The binder covered a mostly helical surface of an MmcQ-like protein from Pseudomonadota, where charged side chains lay among exposed hydrophobic ones. It was an antibody Fv. All structures and binding outcomes described here were computed, not measured.

Target sequence: MNKHTVTEYLLKKPYTSVSQPFGEGVDVFKVKDKMFATFSLGSGKEKGTNGKMAGHYCINLKCEPNEALALRDIFDAVIPGYHMNKKLWNTVILDGSMPQGEIERMIDNSYLLVVSKMTKKDREIISIQL

Starting binder: VH: QVQLQQSGPRLVRPSQTLSLTCAISGDSVTSKAVIWNWIRQSPSRGLEWLGYTLYTKRWYNDYAVSVKSRITVNPDTSRNQFTLQLNSVTPEDTALYYCARSTLETSFDYWGQGTLVTVSS VL: QSALTQPASVSGSPGQSITISCTGTSSDVGLSYYVSWYQQHPDKAPKVLLYYVSKRASGVSSRFSGSKSGNTASLTISGLQAEDQADYHCSSKAGYFTWVFGGGTKLTVL

Structure prediction before any mutation:
Amino acid sequence: MNKHTVTEYLLKKPYTSVSQPFGEGVDVFKVKDKMFATFSLGSGKEKGTNGKMAGHYCINLKCEPNEALALRDIFDAVIPGYHMNKKLWNTVILDGSMPQGEIERMIDNSYLLVVSKMTKKDREIISIQL
Amino acid sequence: QVQLQQSGPRLVRPSQTLSLTCAISGDSVTSKAVIWNWIRQSPSRGLEWLGYTLYTKRWYNDYAVSVKSRITVNPDTSRNQFTLQLNSVTPEDTALYYCARSTLETSFDYWGQGTLVTVSS
Amino acid sequence: QSALTQPASVSGSPGQSITISCTGTSSDVGLSYYVSWYQQHPDKAPKVLLYYVSKRASGVSSRFSGSKSGNTASLTISGLQAEDQADYHCSSKAGYFTWVFGGGTKLTVL
């Protein structure tokens, strides 16, 4: 997956918007008003990441805490969320090692986890569009 | 070729502990991203997922809310198997018990042969 | 009472297409990509047909297809054959690596 295909996959989720509240270089994706993903190119200056993000597009995604720990154990490209709550977020490094289906499932899970915390009305409105 | 072979008693008295074993061949209880499950089936409730064990760098477990206070699923790496323990059984725990494999991508793709357990005095 | 609702029975003739429904809530079917379907013949363990709503398991005929709309997932069997007579179960993810099942549907091929 590349920048175009990931961005397209994110934006086709119902009620999704993108903005750059932290300036150019970091795209923030929200379902209604709640963030479910960020997308950026790693500069190589990311502290505490052993240089893993350098030169790669990276996605921050929300995840259930125990699943987040398990995914980090399973996939070398999955690390604790960079500049995010490390209990609730993972960083997925797009270094070519991750199967497309796994990246898509992690995006799907982040989106749905955020939606699951919304009101019953919002959950019902969104579920119709899925 | 993955095969799951179940064993355990078919009759358990009320208030006792139900214990079943699932032996794995063609795969490992410690395989990454492979989840080892217990599921039961009864005429009144149909299929019911009960719980799992999963190894990555450590063991993960979770259980269905309906049985969470009474159930344990334990791996046995030396025998390449995993067990179900269900405490304080009642006649409502009478069911056909299955072990099953799942992965992050697939649902229950391999099943044991089933063990009919009767809870009766 | 099962967490997902399926019709108790459906029937069809050889060569016809039939659809089995699986209805839940927004939290288990409507907002889930983890819907799966199982075929179970008498005295046998269930066999996975479909997962992730519409992906066929290895070796499963293209006569089996899956879809989802709102809070209802559907299994469609085209070109019914006598061997398709079985119980059919749906499931969905109830949480982190946890699952719920439908009550099952008995398919009769007349």

Numbering is sequential along each chain and follows no antibody scheme. Binder residues are marked heavy or light, and all others belong to the target. At the start, the heavy chain lay mainly against the stretch from Leu69 to Phe75, while the light chain covered Glu67, the helix bearing Arg105, and a patch around Leu112. Each step was made on the baseline, the best design up to that point.

Step 1 was light p.Leu31Phe + light p.Tyr96Leu. The leucine had rested on the Leu112 patch, the tyrosine on Asn66 and Glu67. Predicted affinity held about level, and the baseline stayed. In a shifted pose, light Phe31 had no stable contact, while light Leu96 met Glu67, Leu71 and Arg105. Gains and losses may have cancelled.

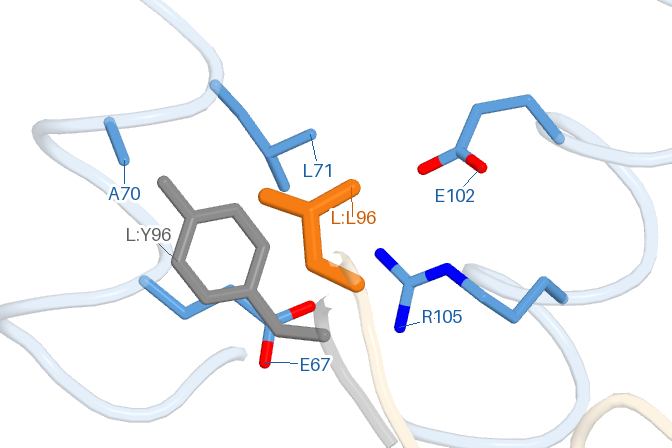
Light p.Tyr96Leu near Glu67, Leu71 and Arg105, with the old binder overlaid on the new pose, the old side chain gray, the new one orange and target residues blue. Throughout, dashed lines are the polar contacts of just the one model drawn; only those that persist from model to model count as bonds in the text.

Step 2 combined heavy p.Ala33Gly + light p.Tyr96His, changing an alanine against Ile74 and the same CDR-L3 tyrosine on Asn66 and Glu67. Predicted affinity rose, making this the baseline. Light His96 lay against Glu64 and hydrogen-bonded to Glu67, while heavy Gly33 only grazed Ile74. A smaller polar ring plausibly suited this acidic edge, though either substitution could have contributed.

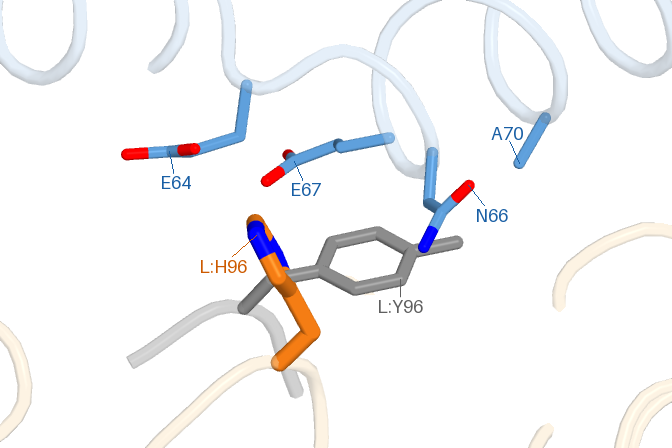
Light p.Tyr96His beside Glu64, Asn66 and Glu67.

In step 3, heavy p.Arg58Thr + heavy p.Leu104Val replaced an arginine salt-bridged to Asp73 and a CDR-H3 leucine on Ile74 and Phe75. Predicted affinity fell sharply. The threonine scarcely reached Asp73, the valine kept only Phe75, and light Tyr34 lost Asn109. Both the missing charge and the shorter hydrophobic reach were likely costs.

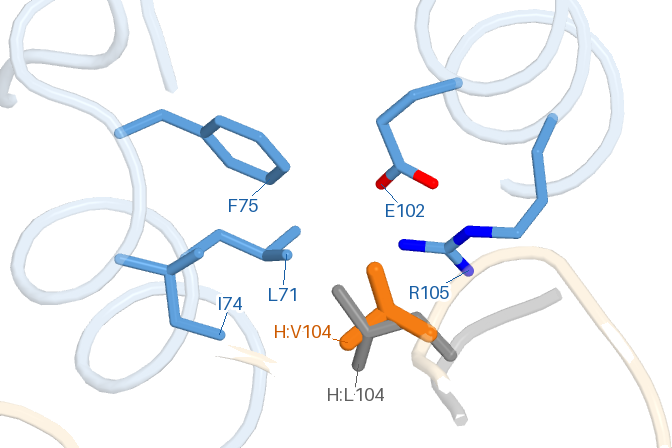
Heavy p.Leu104Val among Leu71, Ile74 and Phe75.

Step 4 introduced light p.Ala94Glu + light p.His96Asn. The alanine had no lasting target contact, and the histidine had engaged Glu64 and Glu67. A rise in predicted affinity brought both substitutions into the baseline. Light Glu94 also lacked a steady partner, and light Asn96 merely brushed Glu64, Asn66 and Glu67, so the contacts did not explain the gain.

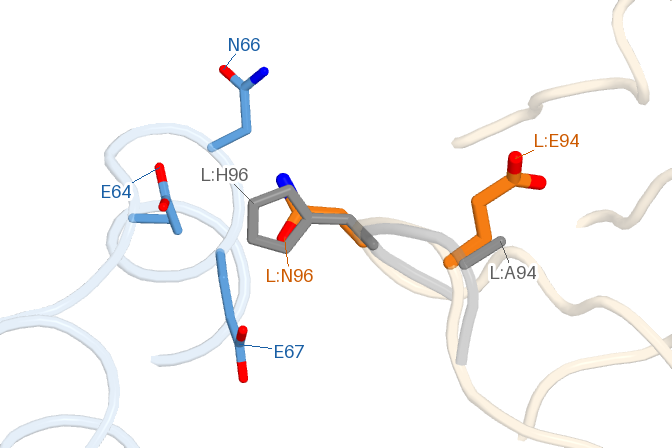
Light p.Ala94Glu + light p.His96Asn with Glu64, Asn66 and Glu67.

Step 5, heavy p.Arg58Tyr + heavy p.Leu104His, changed the arginine paired with Asp73 and the leucine touching Ile74, Phe75 and Glu102. Predicted affinity fell steeply. No reliable pose emerged, so the new contacts were unknown. A polar ring at a hydrophobic site and the loss of a positive charge were possible causes.

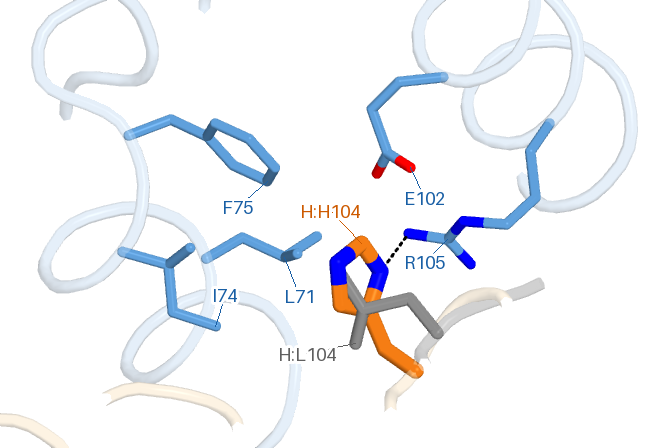
Heavy p.Leu104His with Ile74, Phe75 and Glu102.

Step 6 altered CDR-L1 through light p.Leu31Phe + light p.Tyr34Phe. The leucine had contacted Leu112, Val115, Arg123 and Ser127, and the tyrosine had hydrogen-bonded to Arg105 and Asn109. The fall in predicted affinity was large. Light Phe31 found no stable seat, and light Phe34 kept its packing but had no hydroxyl for those bonds. Since step 1 had tolerated light Phe31, albeit in another pose, the hydroxyl was the stronger suspect.

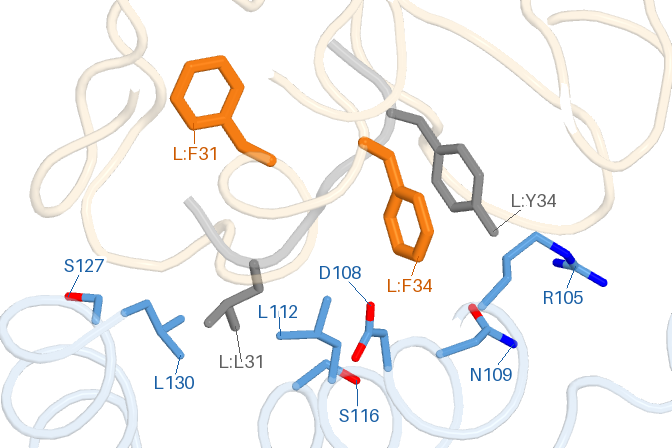
Light p.Leu31Phe + light p.Tyr34Phe near Arg105, Asn109 and Leu112.

Step 7 was heavy p.Arg58Phe + light p.Gly30Ala + light p.Tyr33Asn. The arginine had paired with Asp73, the glycine had skimmed Ser127 and Leu130, and the tyrosine had covered Asp108 and Leu112. Predicted affinity fell. Light Asn33 hydrogen-bonded to Asp108 and light Ala30 stayed peripheral, but heavy Phe58 hardly met Asp73. The new bond perhaps failed to repay the lost salt bridge.

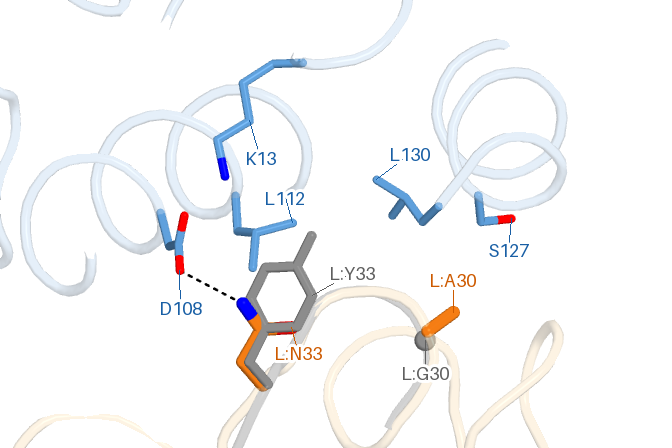
Light p.Gly30Ala + light p.Tyr33Asn with Asp108, Leu112, Ser127 and Leu130.

Step 8 brought heavy p.Ser31Thr + heavy p.Lys32Arg + heavy p.Glu105Leu. The serine had no steady contact, the lysine had brushed Asp73 and Ile74, and the glutamate had grazed Gly101 and Arg105. Predicted affinity rose, and all three joined the baseline. Heavy Arg32 hydrogen-bonded to the Asp73 backbone and formed a salt bridge with Asp76, while heavy Leu105 settled against Gly101 and Arg105. Heavy Thr31 remained unengaged. The arginine's reach and the leucine's nonpolar packing could each have helped.

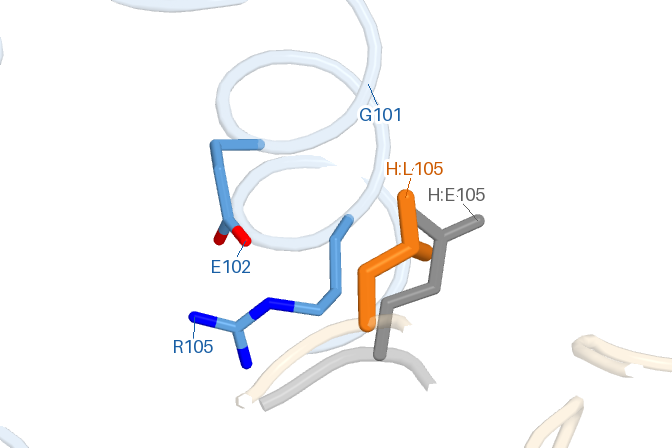
Heavy p.Glu105Leu beside Gly101, Glu102 and Arg105.

In step 9, heavy p.Thr56Ser + light p.Leu31Phe + light p.Tyr34Phe changed a threonine on Asp73 and Ile74, the leucine on the Leu112 patch, and the tyrosine bonded to Arg105 and Asn109. Predicted affinity fell far below the baseline. Heavy Ser56 bonded to the backbone of Asp73 and Ile74, and light Phe31 reached Val115 and Leu130 but missed Leu112. Light Phe34 retained only packing against Arg105, again suggesting that the hydroxyl mattered.

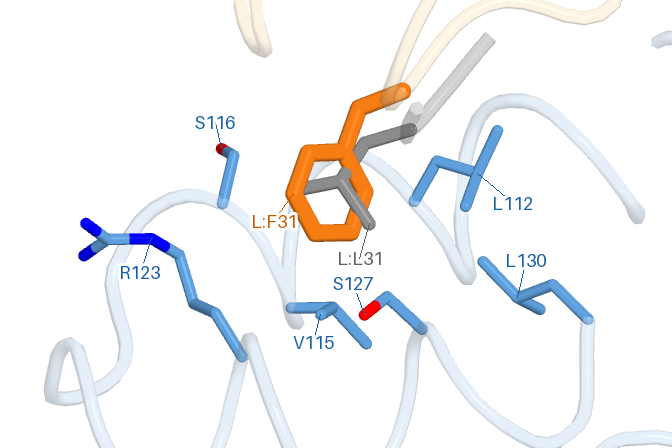
Light p.Leu31Phe among Leu112, Val115, Arg123 and Leu130.

Step 10 paired heavy p.Gly33Phe + light p.Tyr34Gln. The glycine had just reached Ile74, and the tyrosine had held Arg105 and Asn109. A steep fall in predicted affinity followed. Heavy Phe33 pressed on Ile74, light Gln34 touched only Arg105, and in the shifted pose heavy Arg32 lost its bonds to Asp73 and Asp76. The added bulk may have displaced CDR-H1, and glutamine, though polar, did not reproduce the tyrosine's bonds.

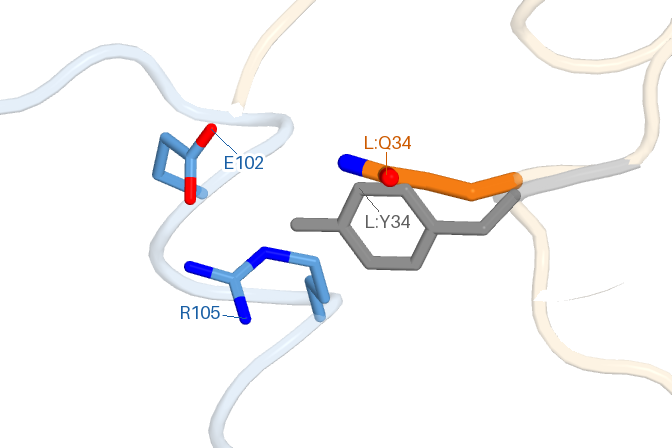
Light p.Tyr34Gln near Glu102 and Arg105, with the old binder overlaid on the new pose.

Step 11, heavy p.Gly33Asn + heavy p.Arg58Asn, replaced residues that in this baseline only grazed Ile74 and Asp73, respectively. Predicted affinity fell markedly. Heavy Asn33 met Ile74 and heavy Asn58 hydrogen-bonded to Asp73, but the pose moved and heavy Arg32 again lost its bonds. The repeated pattern suggested little room at heavy position 33.

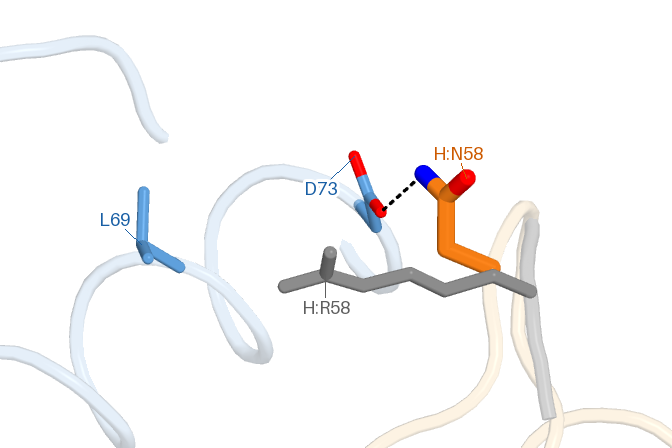
Heavy p.Arg58Asn beside Leu69 and Asp73.

Step 12 made heavy p.Arg32Lys + heavy p.Leu104Val. The arginine had linked Asp73 and Asp76, and the leucine had spanned Ile74, Phe75, Glu102 and Arg105. Although both substitutions were conservative, predicted affinity fell sharply. The lysine kept the backbone bond without the salt bridge, and the valine touched only Leu71. Side-chain shape seemed to matter beyond charge or hydrophobicity.

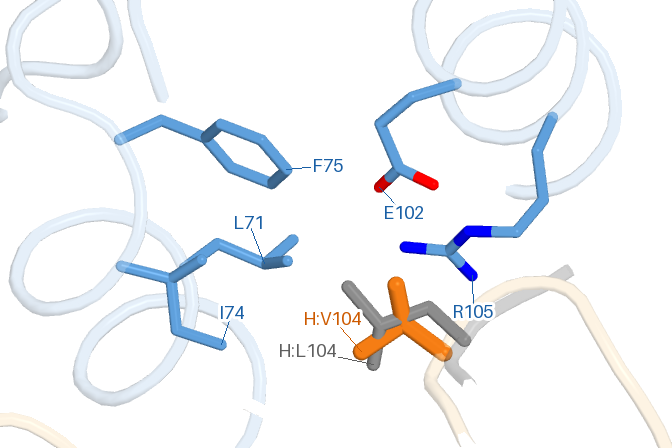
Heavy p.Leu104Val with Leu71, Ile74, Phe75, Glu102 and Arg105.

Step 13 was heavy p.Arg32Thr + heavy p.Asp109Ala + light p.Asn96Ile. The arginine had bonded to Asp73 and Asp76, the aspartate had no stable target contact, and the asparagine had skimmed the edge around Glu67. Predicted affinity fell a long way. Heavy Thr32 rested on Ile74, light Ile96 met Glu67, and heavy Ala109 stayed unengaged. Losing the arginine's bonds probably hurt, as may the withdrawal of heavy Leu104 from Phe75 and Glu102.

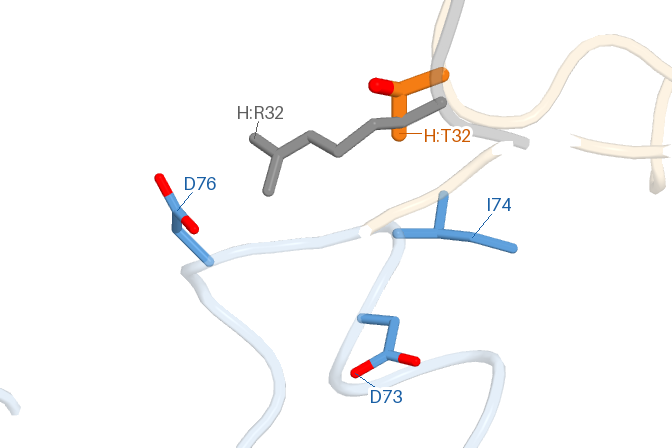
Heavy p.Arg32Thr near Asp73, Ile74 and Asp76.

Step 14 combined heavy p.Arg58His + heavy p.Leu105Asn + light p.Tyr52Gln. The arginine had brushed Asp73, the leucine had covered Gly101 and Arg105, and the tyrosine had lain on Arg105 while bonding to Asp108. The result was a large fall in predicted affinity. Heavy His58 hydrogen-bonded to Asp73 and heavy Asn105 to Glu102, but light Gln52 disengaged, light Tyr34 lost its hydrogen bonds, and the Asp76 salt bridge broke. New polar contacts apparently could not make up for the disruption around Arg105.

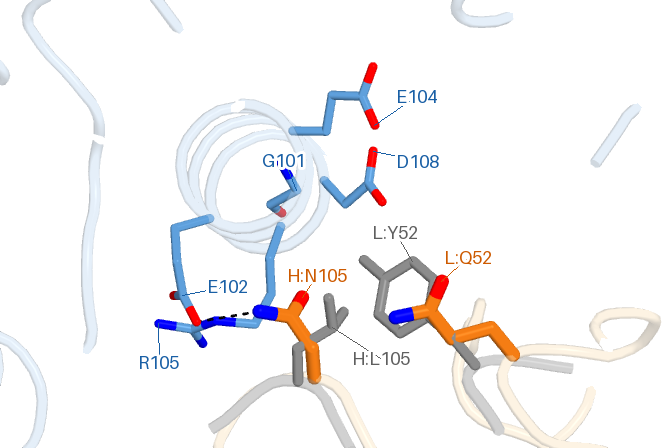
Heavy p.Leu105Asn + light p.Tyr52Gln with Glu102, Arg105 and Asp108.

In step 15, heavy p.Tyr60Met + light p.Tyr33Met replaced one tyrosine on Ala70 and another on Asp108 and Leu112. Predicted affinity was essentially unchanged, and the baseline stood. The methionines kept Ala70 and Asp108, respectively, although light Met33 missed Leu112 and heavy Thr56 lost Asp73. Neither ring appeared essential.

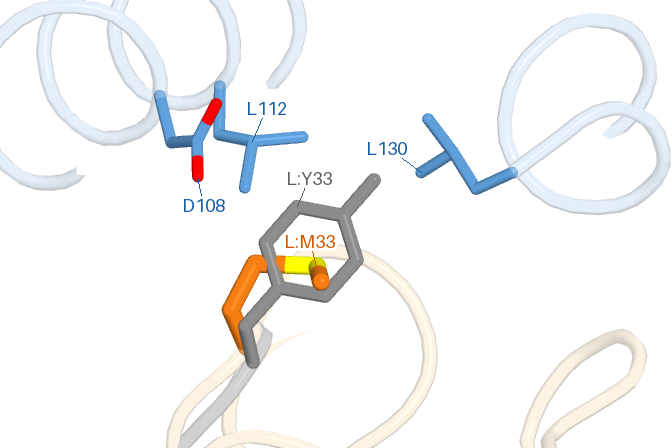
Light p.Tyr33Met near Asp108, Leu112 and Leu130.

The best design overall came from step 8, with predicted affinity far above the start. It carried heavy p.Ser31Thr + p.Lys32Arg + p.Ala33Gly + p.Glu105Leu and light p.Ala94Glu + p.Tyr96Asn.

Final binder: VH: QVQLQQSGPRLVRPSQTLSLTCAISGDSVTTRGVIWNWIRQSPSRGLEWLGYTLYTKRWYNDYAVSVKSRITVNPDTSRNQFTLQLNSVTPEDTALYYCARSTLLTSFDYWGQGTLVTVSS VL: QSALTQPASVSGSPGQSITISCTGTSSDVGLSYYVSWYQQHPDKAPKVLLYYVSKRASGVSSRFSGSKSGNTASLTISGLQAEDQADYHCSSKEGNFTWVFGGGTKLTVL

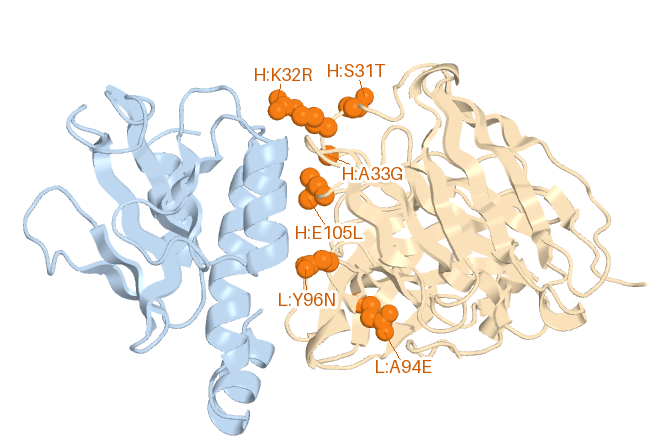
The whole final complex, with the target pale blue, the binder pale orange and side chains that differ from the start as orange spheres.

Because substitutions always came in groups, the preference at each position remained an inference. Around Asp73 to Asp76, the predictions favored arginine at heavy 32 for its backbone bond and salt bridge, a tiny residue at heavy 33, and leucine at heavy 104 to reach Ile74 and Phe75. They also favored keeping heavy Arg58: its final contact was marginal, yet predicted affinity fell in every step that replaced it.

Around Arg105, they favored nonpolar heavy Leu105 together with light Tyr34 and light Tyr52, whose rings supplied packing and whose hydroxyls could bond to Arg105, Asp108 or Asn109. Light Leu31 fitted the Leu112 patch, and a modest polar residue at light 96 suited the acidic edge. Heavy 60 and light 33 tolerated methionine, while light Lys93, close to the like charge of Arg105, went untested. The predictions argued against shortening heavy Leu104, adding bulk at heavy 33, removing the light Tyr34 hydroxyl, or trading established packing and salt bridges for isolated hydrogen bonds.